# Shaping a minibinder against a Lysobacter TonB family protein

The target, a TonB family C-terminal domain protein from Lysobacter: MVLGAFLVFAAAAARAQGATDIGASIDISSYRLNPPAYPPEAIDACVGGTVIVLVDIDKDGQHSKAVVERSSGYAYFDQAAIEASKRWKYHPGTENGQRVPGKLRMPVDFAEYEGCWTADPDVEARVAAASLNEHPPKWPAIVAEKHLSGLVVLLIQVDKDGARKNVKVGVSSGDEDIDQAAMLAALEWEFQPAMLKGKPVRSLLQVPLAYGKHKTR

The starting minibinder, 66 residues long: MTLREIVEKIVEKYRKKYGLELNSFEEQDGIVLIQLQAKNLAIIIYVPATPESIRKTDSKILSYLR

The site has two main sides. On one, target loop G23 to I26 leads into a helical stretch bearing I28, Y31 and R32, and the binder meets it with side chains from three strands. On the other, target strand K103 to D109 forms backbone hydrogen bonds with the binder around the start of its third strand, and also meets its second helix.

Nothing here is measured in the lab: the structures are predicted, and each effect is judged from the computed interface. Each variant is built on the reference, the best design so far.

## The salt bridge and the third strand

Binder E26, on the first strand, forms a salt bridge with target R32, and E26->D shortens it by one carbon. Predicted affinity is retained, and the starting design remains the reference. D26 still reaches R32 in a shifted pose, suggesting that either acid can serve here.

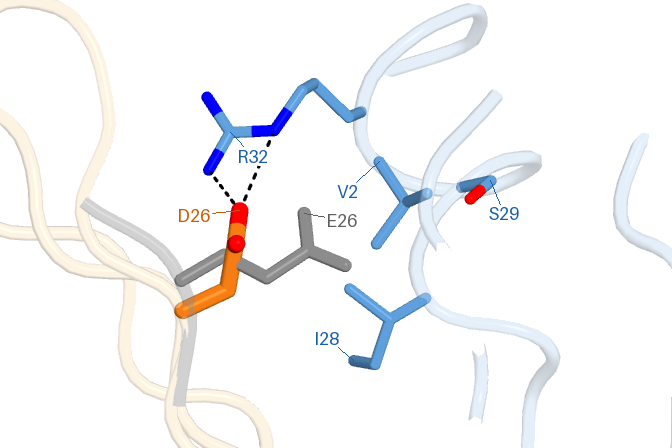
E26->D, with the old side chain in gray, the new one in orange, and target residues including I28, S29 and R32 in blue. Only one of the repeated predictions is pictured each time, with dashes for its possible hydrogen bonds; the text follows the consensus of the predictions, so the two can differ.

In I44->V + Y46->E + Y64->F, two edits fall on the third strand, where I44 rests against target I26 and Y31 and Y46 only grazes Y31. Y64, on the second helix, lies against target P107. The model expects binding to hold, and the edits are not kept. In a shifted pose, V44 meets I28 and Y31, E46 stays peripheral, F64 touches target T50 and P107, and binder I43 also reaches P107. The substitutions at 44 and 64 may be conservative enough to pass, though opposing effects could also cancel.

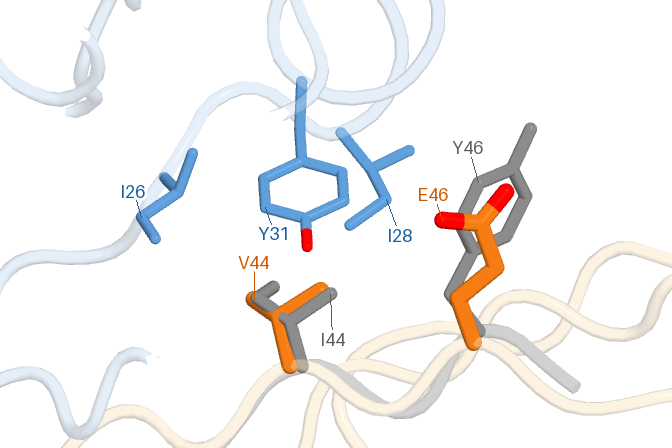
I44->V and Y46->E beside target I26, I28 and Y31.

L41->M changes a third-strand residue lying across target R105 and P107. The binder shows a predicted gain in affinity, and this variant becomes the reference. M41 keeps both partners, while contacts appear elsewhere: binder A42 with target I26, binder I43 with P107, and binder Y64 with T50. Unbranched, flexible methionine may let the neighbouring surface settle closer.

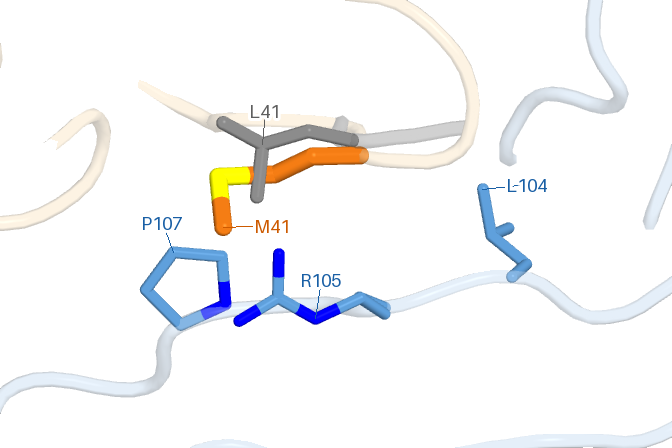
L41->M beside target L104, R105 and P107.

## The sheet facing the target's loop and helix

S24->Y + Q37->L + N40->D spans the site. Binder S24 scarcely reaches target I28, Q37 hydrogen bonds to the backbone of target G23 and A24, and loop residue N40 lies against R105 and pairs with its backbone. Introducing these edits increases computed affinity, and all three pass into the reference. Y24 now packs against I28, L37 trades the hydrogen bonds for contact with target S25, and D40 preserves the R105 contacts. Added nonpolar packing and an acid near arginine are both plausible benefits, but this variant cannot separate them.

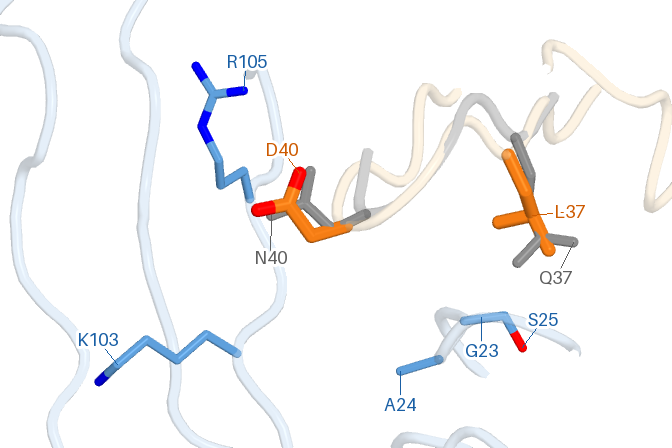
N40->D and Q37->L with target G23, A24, S25, K103 and R105.

Y24->D + L33->N + Q35->N puts short polar side chains on the first two strands. In the reference, Y24 covers target I28, L33 touches Y31, and Q35 lies against I26 and I28 while hydrogen bonding to the I26 backbone. The variant comes out with a large predicted loss in affinity and is dropped. The model cannot place it reliably. Stripping cover from this hydrophobic patch is a likely cause, though no single edit can be blamed.

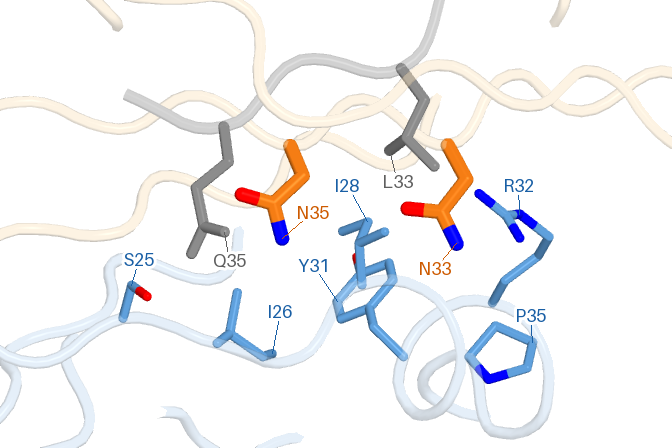
Q35->N and L33->N with target residues including I26, I28, Y31 and R32.

Y24->M alone replaces the ring on target I28 with a flexible nonpolar chain. Predicted affinity is greatly diminished, so Y24 stays. M24 still touches I28, but the pose shifts. The ring may help seat this version of the binder, although earlier designs manage with serine here, and the contacts do not explain so large a loss.

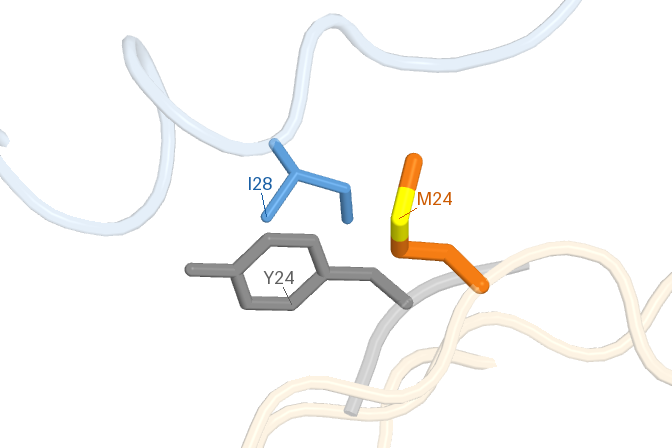
Y24->M beside target I28.

## The centre of the interface

I44->K brings a positive charge to the binder position that packs against target I26 and Y31. The model expects binding to fall sharply, and the reference stands. No dependable pose emerges. Lysine would probably have to shed water between nonpolar side chains, with no acid there to compensate.

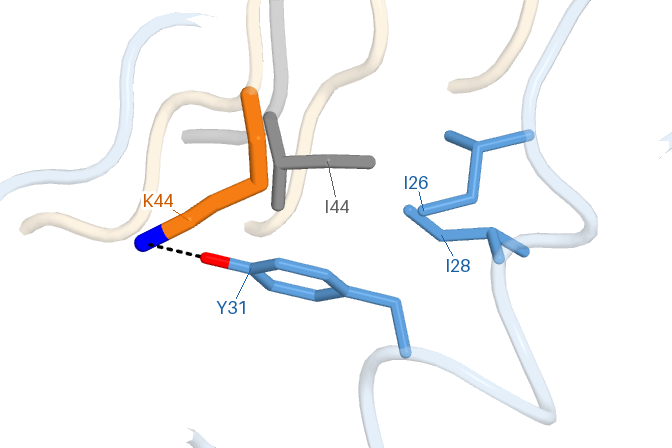
I44->K beside target I26, I28 and Y31.

A42->L enlarges a binder residue that touches both sides of the site, target I26 and L104, while its backbone bonds to that of R105. The binder suffers a large loss in modelled affinity, and alanine is kept. The complex is too uncertain to read contacts from, but leucine plausibly needs more room than the paired backbones allow.

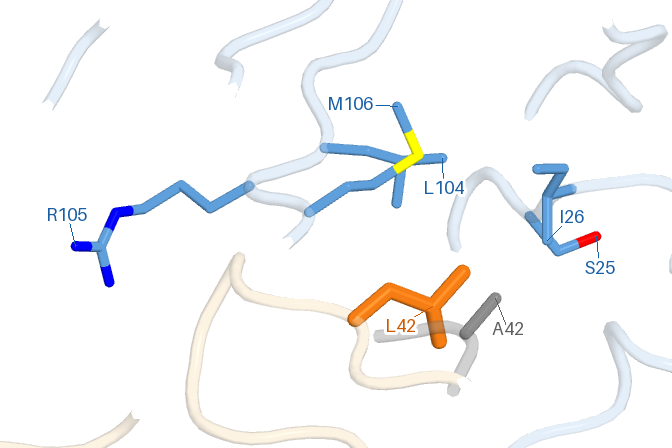
A42->L among target S25, I26, L104, R105 and M106.

I44->T keeps a branched side chain facing target I26 and Y31, but makes it smaller and polar. This edit decreases predicted affinity and is set aside. T44 holds Y31 and loses I26, while binder Y24 gains a hydrogen bond to target R32. Similarly sized valine also loses I26 yet appears tolerated, which points to polarity as the cost, although valine comes with other edits on an earlier reference.

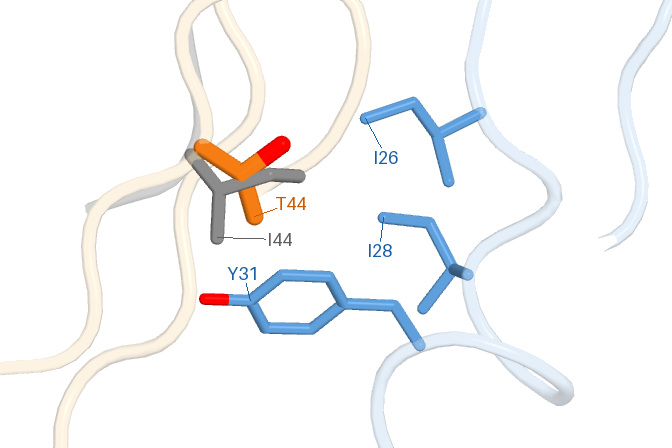
I44->T beside target I26, I28 and Y31.

Q35->L + M41->S + I44->F alters the binder's amide bonded to the target I26 backbone, its methionine on R105 and P107, and its isoleucine on I26 and Y31. The computed result is a large loss in affinity, and none is adopted. With no trustworthy pose, the reason is conjecture: leucine cannot make the side-chain hydrogen bond, serine offers little packing surface, and phenylalanine may crowd the centre.

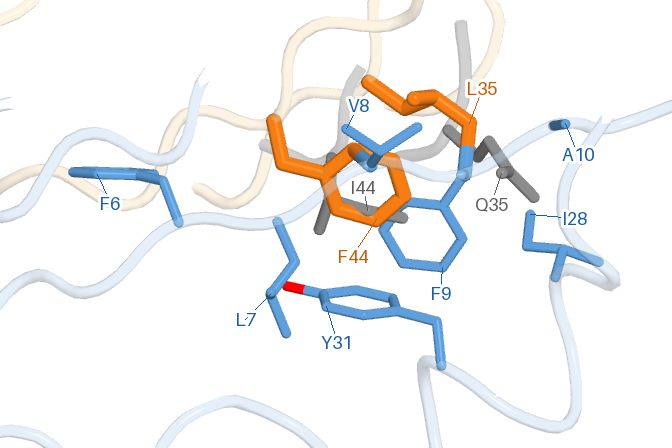
I44->F and Q35->L with target F6 to A10, I28 and Y31.

## The charged rim and the strand pairing

E26->K reverses the charge of the binder's partner for target R32. Expected affinity is diminished relative to the reference, which keeps E26. K26 finds no lasting contact with the target. Losing the salt bridge, perhaps with some repulsion from R32, would explain why lysine costs affinity where aspartate does not.

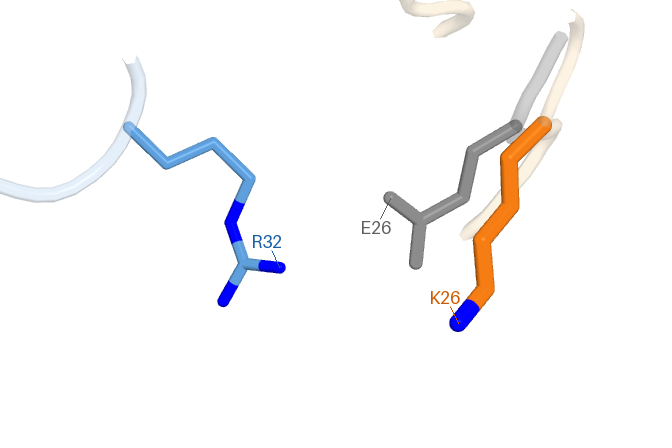
E26->K beside target R32.

A42->W puts the largest side chain where alanine fits against target I26 and L104. Binding is predicted to fall steeply, and the edit is discarded. As with leucine, the model finds no convincing placement, consistent with too little space beside the backbone pairing to R105.

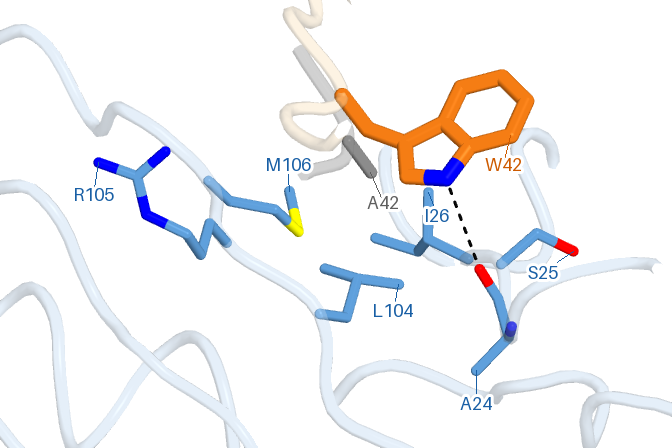
A42->W among target residues including I26, L104, R105 and M106.

E26->D + D40->E + M41->F shortens the acid paired with target R32, lengthens the one against R105, and replaces the methionine on R105 and P107 with an aromatic residue. The binder shows a predicted loss in affinity, leaving the reference unchanged. Yet D26 keeps its salt bridge, E40 keeps the backbone bond and adds a salt bridge to R105, and F41 touches both former partners. These contacts do not account for the loss. The earlier tolerance of D26 casts suspicion on the other two edits, without distinguishing them.

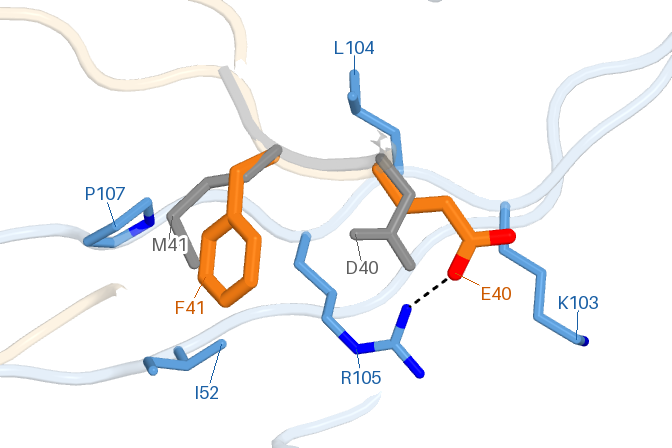
M41->F and D40->E with target residues including K103, R105 and P107.

## Across the helix, strand and loop contacts

E26->F + L33->F + I44->M changes the face opposite the target helix, where binder E26 pairs with R32, L33 touches Y31, and I44 meets I26 and Y31. Together these edits greatly decrease predicted affinity and are not carried forward. The binder's position becomes uncertain. Phenylalanine cannot form the salt bridge, and the new side chains may fit poorly around Y31 despite being hydrophobic.

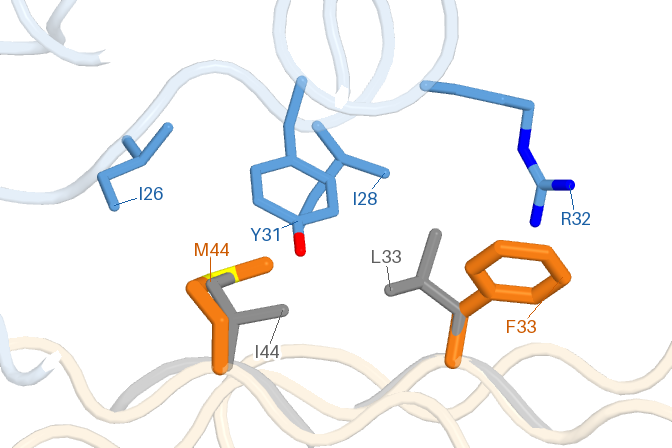
I44->M and L33->F, laid onto the reference pose, with target I26, I28, Y31 and R32.

E26->D + D40->Y + A42->E edits the partner of target R32 and both binder residues that pair with the R105 backbone, including the alanine against I26 and L104. The variant has a large computed loss in affinity, so the reference is retained. D26 still bridges to R32, and E42 keeps alanine's contacts while adding target S25 and a hydrogen bond to the I26 backbone. However, Y40 loses its backbone bond and only brushes R105, and binder L37 leaves S25. Accommodating a charged side chain at 42 may disturb its neighbours, though tyrosine could contribute independently.

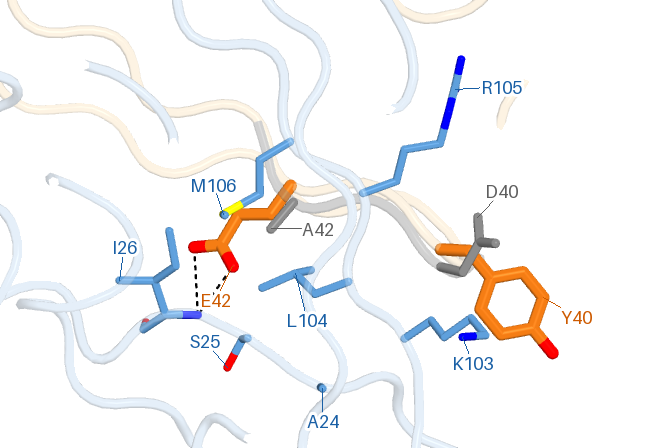
A42->E and D40->Y with target residues including S25, I26, L104 and R105.

L37->A trims the second-strand leucine resting on target S25. Predicted affinity is diminished, and leucine stays. A37 makes no persistent target contact, suggesting that this position needs enough length to reach the loop.

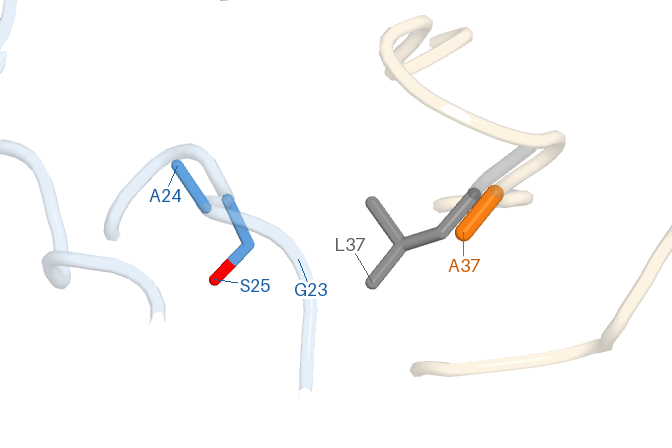
L37->A beside target G23, A24 and S25.

## The whole interface

The best design carries S24->Y + Q37->L + N40->D + L41->M. It is predicted to bind far better than the start, with a confidently modelled interface.

Its sequence: MTLREIVEKIVEKYRKKYGLELNYFEEQDGIVLIQLLAKDMAIIIYVPATPESIRKTDSKILSYLR

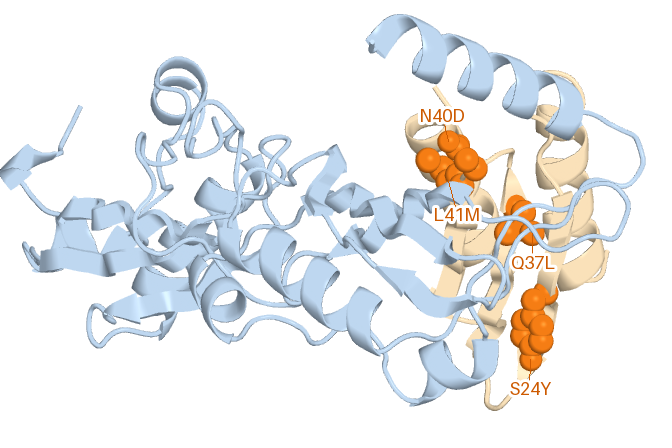
The final complex, with the target in pale blue, the binder in pale orange, and side chains that differ from the start as orange spheres.

The predictions favor a binder that pairs with the target R105 backbone through positions 40 and 42, with a small alanine at 42 against I26 and L104. Beside it, flexible methionine at 41 suits R105 and P107 better than leucine. Aspartate fits at 40, though its own contribution is not isolated. Binder I43 and Y64 add packing on P107, and binder K60 pairs with target D109.

Across the site, the predictions favor a medium-sized aliphatic residue at 44 against target I26 and Y31, tyrosine at 24 over I28, leucine at 37 reaching S25, and an acid at 26 for R32. Binder L33 on Y31 and Q35 on the I26 backbone look worth preserving, although they are only changed in combinations. The things to avoid are bulk at 42, charge or polarity at 44, a positive charge at 26, and giving up the ring at 24 or the reach at 37.